# Tuning a minibinder against a STAS/SEC14 domain-containing protein

A leucine sat in the middle of the site, on a helical face that mixed greasy side chains with polar and charged ones. It belonged to the target, a STAS/SEC14 domain-containing protein from a Caldilineaceae bacterium, and facing it was a 74-residue minibinder. All structures and binding changes here are a computational model's predictions, not observations.

Target sequence: MTVNLTPSREKLVQAAERLPLTELTDLVQDLLQMQARRQAPVLSQPEAELLQQINQGLAPEQQHRYETLIEKRLAETLTPAEHQEFMQLNQTVERINVARLKNLVALAQLRQVTLSQLMADLGIADPTYVA

Starting binder: MKTWDFSDLREIEEISEEDLKELLPEAMEYFKENKNVDLDPAKARLVGVYRSRSGSIYFVFSDGGDPVVIKVKL

Modelled complex:
């Protein structure tokens, strides 16, 4: 038999009011750490850095423009000026793709999985963008 | 903690084994021409092949060290 007694927030504050200042300061730090742990997935520092680098892409306005240019390219409606804009922006996208693939391999090595498995784990392996 | 959004990574897709057989000779010719590729041929392994929305093909090699990505345009 288990009894689960959870004091209200108000009761916790009332109890904390009785603490000496040093104890209260320590409690505040403990609570901040608990909050941070609840908000963060448990990742090693190298994994977190790799995921952040993998997640970096075009600025939002550039991404919207790139998607428009891709749609126009597929529909064969690019103007000559838009073709030049696409080529320049696509060069940046291709550098990003290369960097992402390198970082994905590094992450797969850390997790001891194949690159294909990692891509599936991250939700990337869906071929919805086949031209 | 932050939820990762990888939606722009879906600009690349993994190539099937059947498509790979057609692309591999072209990729190997490109690899021979790229003098700046830093791979140990005795240890290098192909770990994946991907296609971008713009039509580029990425061959990903690893030799246990830093990976090498070779981009080929068709």
């Amino acid at each position: 038999m288990t009894v689960n007694l959870t004091p209200s927030r108000e009761k916790l504050v009332q109890a904390a009011e009785r603490l000496p200042l040093t104890e209260l300061t320590d409690l505040v730090q403990d609570l901040l750490q608990m909050q941070a742990r609840r908000q963060a997935p448990v990742l090693s520092q190298p994994e977190a850095e790799l995921l952040q680098q993998i997640n970096q892409g075009l600025a939002p306005e550039q991404q919207h423009r790139y998607e428009t240019l891709i749609e126009k390219r597929l529909a064969e409606t690019l103007t000559p000026a838009e073709h030049q804009e696409f080529m320049q922006l696509n060069q940046t996208v291709e550098r990003i793709n290369v960097a992402r693939l390198k970082n994905l391999v590094a992450l797969a090595q850390l997790r001891q999985v194949t690159l294909s498995q990692l891509m599936a784990d991250l939700g990337i392996a869906d071929p919805t963008y086949v031209a | 903690m932050k939820t990762w959004d990888f939606s722009d990574l879906r600009e690349i897709e993994e190539i099937s084994e059947e498509d790979l057989k057609e692309l591999l000779p072209e990729a190997m010719e490109y690899f021979k021409e790229n003098k700046n590729v830093d791979l140990d041929p005795a240890k290098a392994r192909l770990v994946g092949v991907y296609r971008s929305r713009s039509g580029s093909i990425y061959f990903v090699f690893s030799d246990g060290g830093d990976p090498v990505v070779i981009k080929v345009k068709l």

Each step applied its substitutions together to the best design so far, initially the starting binder.

## Step 1: K2Y, L9E, Y50P

The binder's loop residue K2 grazed target N55, its helical L9 lay against target R100 and I124, and its strand residue Y50 covered target L101, L115 and M119.

The mutant was predicted to bind less avidly than the best design so far. Y2 and E9 found no lasting partners, P50 reached only L101, and the binder moved. Lost hydrophobic cover was a likely cause, and proline also suits strands poorly.

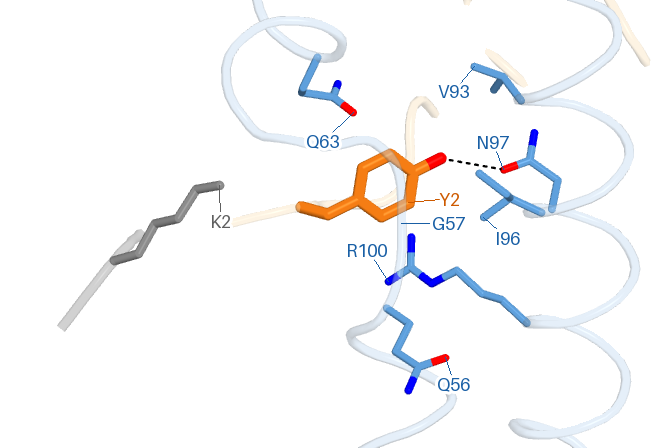
K2Y near target Q56, G57 and Q63, with the old side chain gray, the new one orange and target residues blue. Each close-up shows one of several predicted models, with close polar atoms joined by dashes; a bond that most other predictions lack is treated as absent in the text.

## Step 2: F6L, V47W, R53E

The binder's F6, in a loop, nestled among target L51, I54, N55, L122 and I124. Its V47 skimmed target V105 and L115, and its R53 leaned on target I70.

With these included, the binder was expected to underperform the best design so far. W47 reached V105, Q109 and L115, but L6 met only R100 and I124, and E53 sat near the target's E67. The smaller anchor and the charge repulsion may both have hurt.

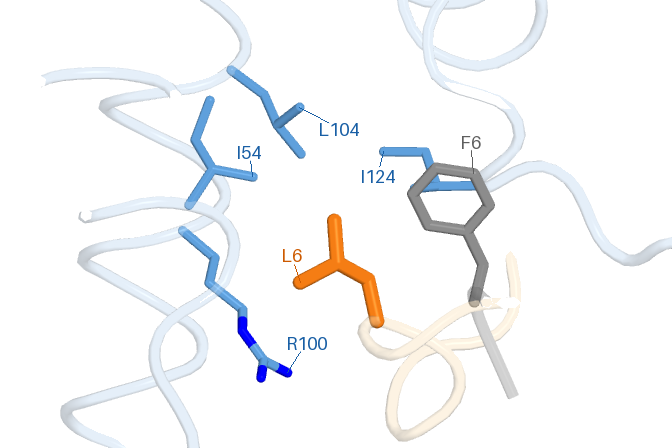
F6L with target I54, R100, L104 and I124.

## Step 3: L9M, S54D, V69M

The binder's L9 touched target R100 and I124. Its loop residue S54 hydrogen-bonded to target N90 and E94 and, through backbone, to R73. Its strand residue V69 rested against target V98, L101 and K102.

This binder was modelled as engaging far less tightly than the best design so far. It could not be placed reliably, so no contacts explained the result. Swapping a hydroxyl for a carboxylate beside the acidic E94 was one plausible culprit.

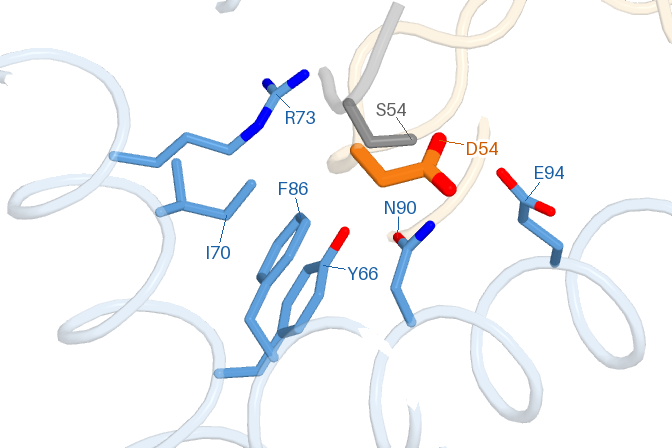
S54D, overlaid on the earlier pose, with target R73, N90 and E94.

## Step 4: M1G, L9I, Y50F

The binder's M1 had no regular partner, L9 met target R100 and I124, and Y50 covered target L101, L115 and M119.

In predicted binding, the substitutions left it on par with the best design so far, and they were not kept. G1 stayed free, I9 turned to N97 and L101, and F50 retained the tyrosine's partners, suggesting that the ring mattered more than its hydroxyl.

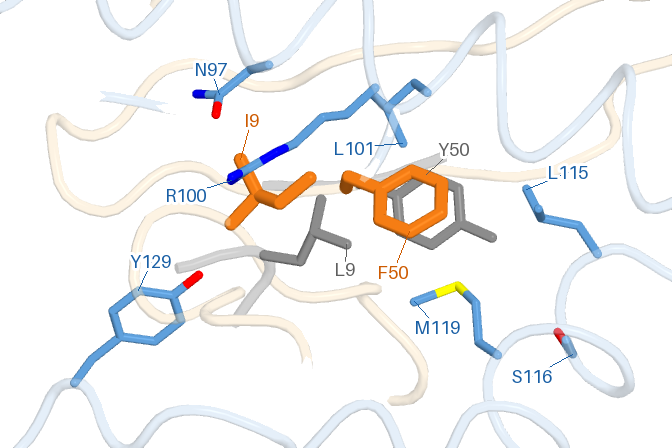
Y50F and L9I with target N97, L101, L115 and M119.

## Step 5: W4Y, E13H, Y50F

The binder's loop residue W4 lay on target L51 and Q52, E13 had no settled contact, and Y50 covered its hydrophobic patch.

The mutant was expected to bind about as well as the best design so far, which stayed in place. In an adjusted pose, Y4 touched L51, N55 and L122, H13 remained idle, and F50 again held the patch. Either aromatic apparently served at positions 4 and 50.

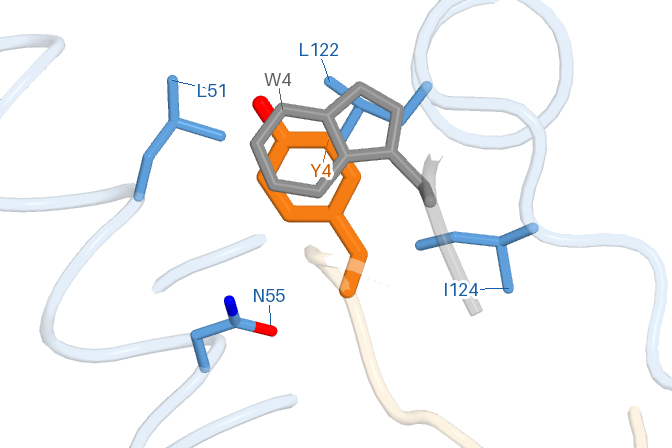
W4Y with target L51, N55 and L122.

## Step 6: M1T, E13W, V47Y

Neither M1 nor E13 of the binder engaged the target consistently, and its V47, on a strand, only brushed target V105 and L115.

Carrying these, the binder was predicted to trail the best design so far. Yet W13 hydrogen-bonded to target D126 and lay against P127, while Y47 touched V105 and bonded to Q109. T1 stayed free. The binder's F6 lost target I54 and I124, so the peripheral gains may have cost more useful packing.

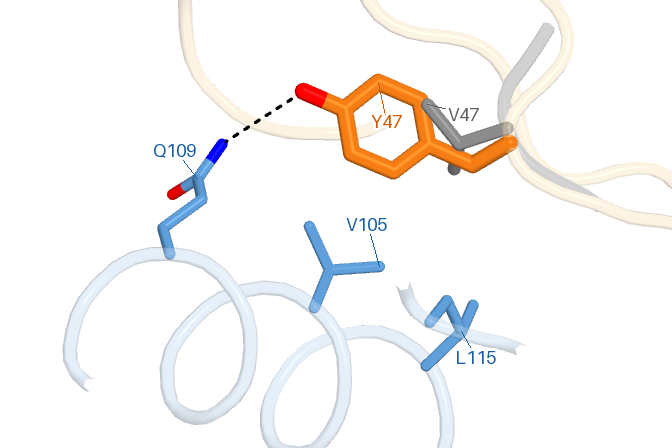
V47Y with target V105, Q109 and L115.

## Step 7: M1G, Y50F, K71R

The binder's M1 was unengaged, Y50 covered target L101, L115 and M119, and its strand residue K71 formed a salt bridge with target E94.

This binder was computed to engage about as tightly as the best design so far, and was set aside. Despite some repositioning, F50 kept its partners and R71 kept the bridge, as one might expect when one positive side chain replaces another.

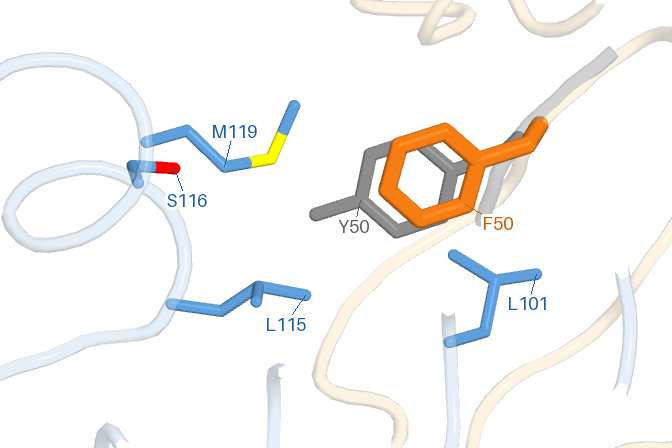
Y50F with target L101, L115, S116 and M119.

## Step 8: M1G, W4Y, E14D

The binder's M1 was free, W4 touched target L51 and Q52, and E14, on the first strand, hydrogen-bonded to target S116.

For predicted binding, the changes made it comparable to the best design so far, and none was adopted. The binder resettled with Y4 against L51 and N55. The shorter D14 lost S116, so that bond was probably dispensable.

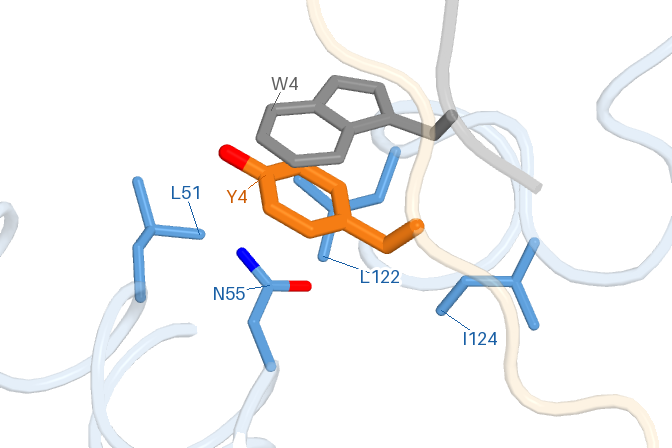
W4Y beside target L51, N55, L122 and I124.

## Step 9: W4N, E14L, P67E

The binder's W4 touched target L51 and Q52, E14 bonded to target S116, and P67 sat against target K102 and V105.

The mutant was predicted to bind much as the best design so far did, and did not replace it. In a displaced pose, N4 lost contact, L14 found target Y129, and E67 kept the proline's partners. Even the ring at position 4 seemed optional, unless the other substitutions compensated.

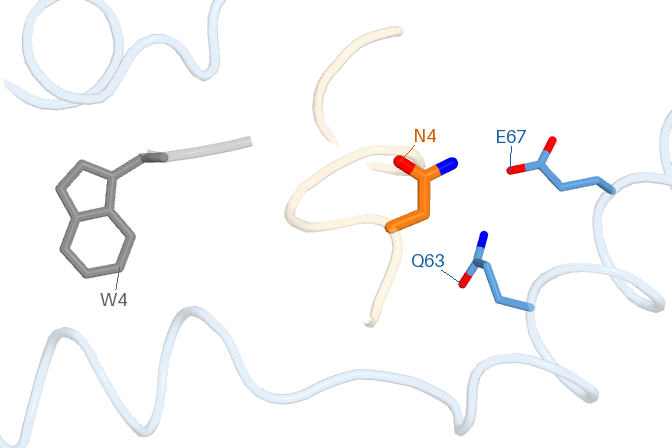
W4N with target Q63 and E67.

## Step 10: D5S, S62V, D66E

The binder's loop residue D5 grazed target N55. On its strands, S62 hydrogen-bonded to target Q109 and D66 had no stable partner.

With this set included, the binder was expected to outbind the best design so far, and all three were carried forward. S5 still grazed N55, V62 lightly met V105 and Q109, and E66 stayed free. The pose moved, and the binder's F6 lost target I124. These contacts did not explain the gain, though valine's preference for strands may have helped.

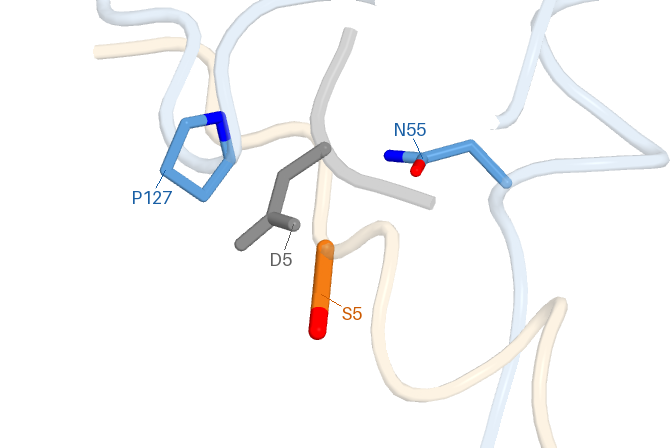
D5S with target N55 and P127.

## Step 11: K2R, E11Q, P67L

In the updated binder, K2 shared a backbone hydrogen bond with target V130. Helical E11 bonded to target Q63 and touched Y66, close to the like-charged E67. The binder's P67 met target K102 and V105.

This variant was modelled as engaging far less tightly than the best design so far. R2 lost V130 and Q11 made only glancing contacts, although L67 kept its partners. As the binder moved, its V60, G65 and V69 lost target L115, Q109 and L101, respectively. Those losses presumably outweighed any relief of repulsion.

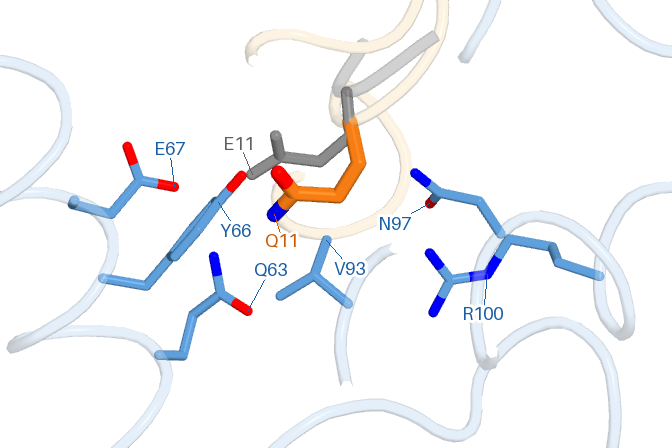
E11Q with target Q63, Y66 and E67.

## Step 12: D8Y, V47L, Y50P

The binder's helical D8 lightly touched target Q63 and R100, V47 skimmed target V105 and L115, and Y50 covered target L101, L115 and M119.

The substitutions made its predicted binding far inferior to that of the best design so far. It docked differently, with none of the new residues holding the target. As in step 1, proline removed the ring and a backbone hydrogen-bond donor, making it the likeliest suspect.

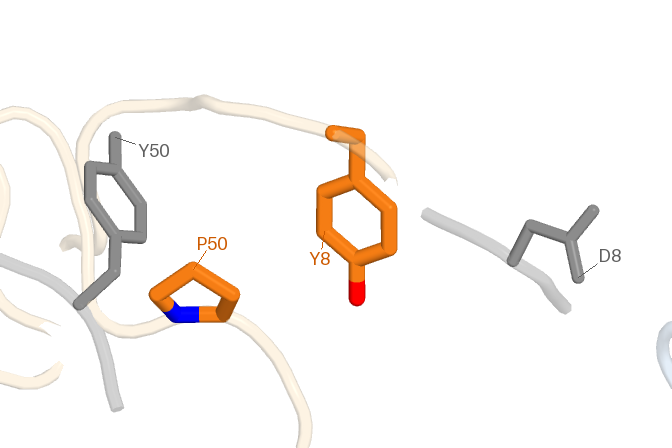
Y50P and D8Y, with no target residue near enough to draw.

## Step 13: R53V, S54D, V62I

The binder's R53 now formed a salt bridge with target E67 and leaned on I70. Its S54 bonded to target R73, N90 and E94, and V62 brushed target V105 and Q109.

The mutant was expected to bind less avidly than the best design so far. V53 touched Y66 and I70 and I62 fitted more closely, but the bridge vanished and D54 kept only N90. The binder's I12 also slid off target N97, L101 and M119. An acid again seemed ill suited beside E94.

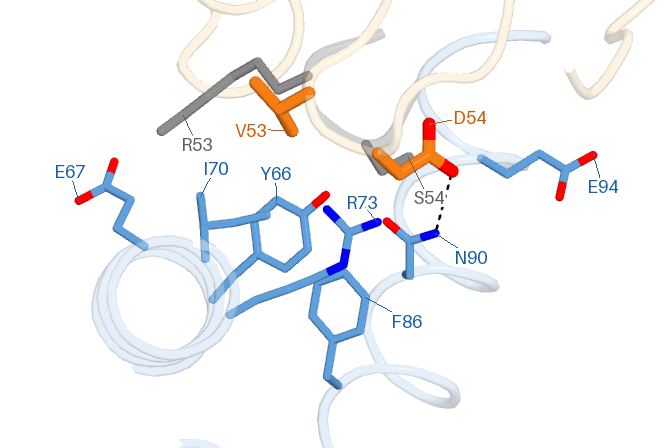
S54D and R53V with target E67, I70, N90 and E94.

## Step 14: F6L, Y50V, V62P

The binder's F6 lay against target L122 and P127, Y50 covered target L101, L115 and M119, and V62 brushed target V105 and Q109.

With these present, the binder was predicted to fall far behind the best design so far. L6 merely grazed G123, V50 missed L115, and P62 only skimmed Q109, while the binder's G65 lost its backbone bond to Q109. Shrinking both aromatics and putting proline in a strand could each have contributed.

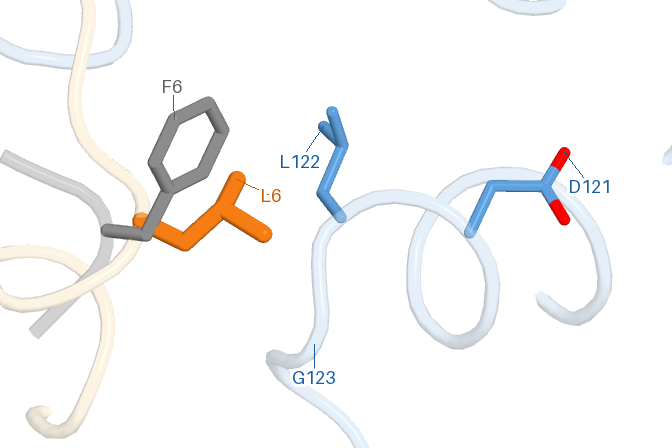
F6L with target D121, L122 and G123.

## Step 15: E14D, R53Y, Y58F

The binder's E14 grazed target S116, and R53 paired with target E67 and touched I70. Its strand residue Y58 lay across target N97, V98 and L101, hydrogen-bonding to N97.

This binder was computed to engage less tightly than the best design so far. D14 lost contact, Y53 kept only I70, and F58 retained its packing and added E94 but could not bond to N97. Since E14D was tolerated in step 8, the missing salt bridge or hydroxyl was the likelier cause.

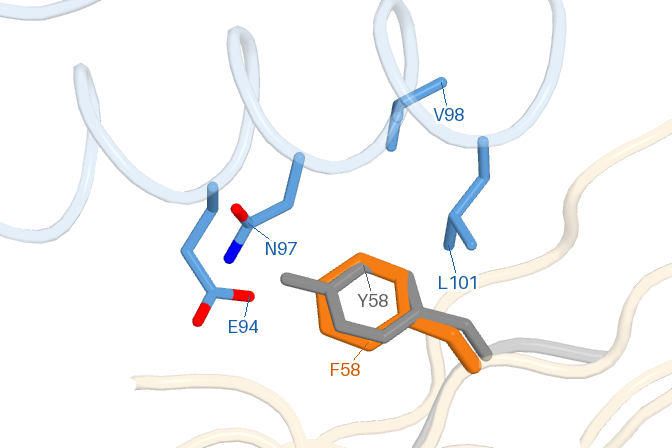
Y58F with target E94, N97, V98 and L101.

## Step 16: S54P, S56N, Y58E

The binder's S54 bonded to target R73, N90 and E94, S56 also bonded to E94, and Y58 spanned target N97, V98 and L101.

In predicted binding, the changes left it far below the best design so far, with no trustworthy docking to inspect. Removing the hydroxyls around E94 while placing a charge against hydrophobic residues probably dismantled the centre of the interface.

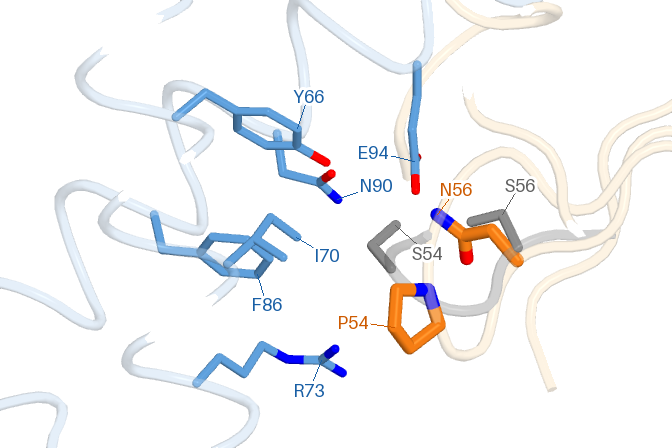
S54P and S56N, overlaid on the earlier pose, with target R73, N90 and E94.

## Step 17: K2H, S7P, D8N

The binder's K2 made a backbone bond with target V130. In its first helix, S7 was unengaged and D8 lightly touched target Q63 and R100.

The mutant was predicted to bind more avidly than the best design so far, and all three substitutions were kept. H2 let go, P7 grazed target N55, and N8 hydrogen-bonded to the backbone of N55. The binder's L9 gained target L104 and M119, although its E11 lost Y66 and its R53 lost I70. Asparagine can donate a hydrogen bond where aspartate cannot, and proline may have steadied the helix start, but neither was tested alone.

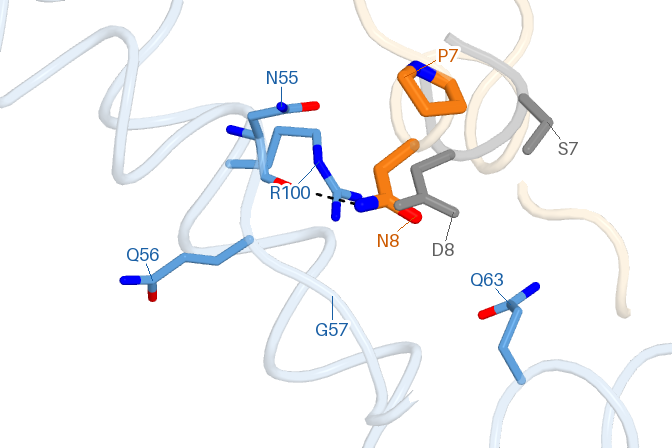
D8N and S7P with target N55, Q56 and G57.

## What this target wants from a binder

The best design overall carried K2H, D5S, S7P, D8N, S62V and D66E, and was predicted to bind far better than the starting binder.

Final binder: MHTWSFPNLREIEEISEEDLKELLPEAMEYFKENKNVDLDPAKARLVGVYRSRSGSIYFVFVDGGEPVVIKVKL

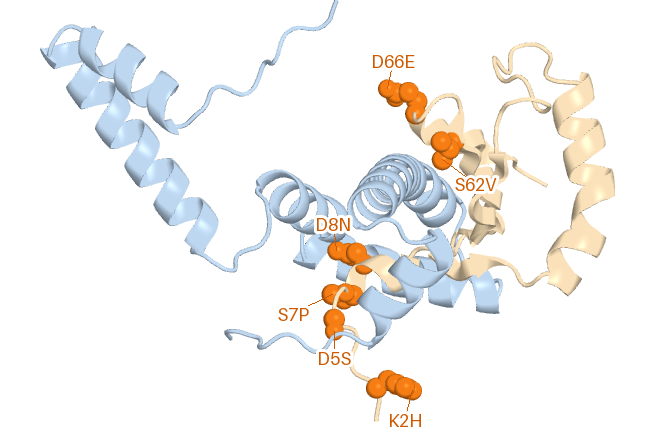
The final complex, with the target pale blue, the binder pale orange and the side chains that differ from the start as orange spheres.

The predictions favored hydrophobic cover for the target's L101 and its neighbors. That meant tyrosine or phenylalanine at binder position 50, supported by I12, V60 and V69, with leucine or isoleucine at 9 and F6 against target L51 and L122. The binder's Y58 supplied both packing and a bond to target N97.

On the polar side, they favored serines at binder positions 54 and 56 and a positive residue at 71, all serving target E94, plus R53 opposite target E67 and E11 bonded to target Q63. Both predicted gains came from changes around this core, while binder positions 1, 4 and 14 looked permissive.

Although substitutions always came in groups, the predictions argued against acids at binder positions 9, 53, 54 and 58, smaller side chains at 6 and 50, extra bulk at 47, and proline at 50, 54 or 62.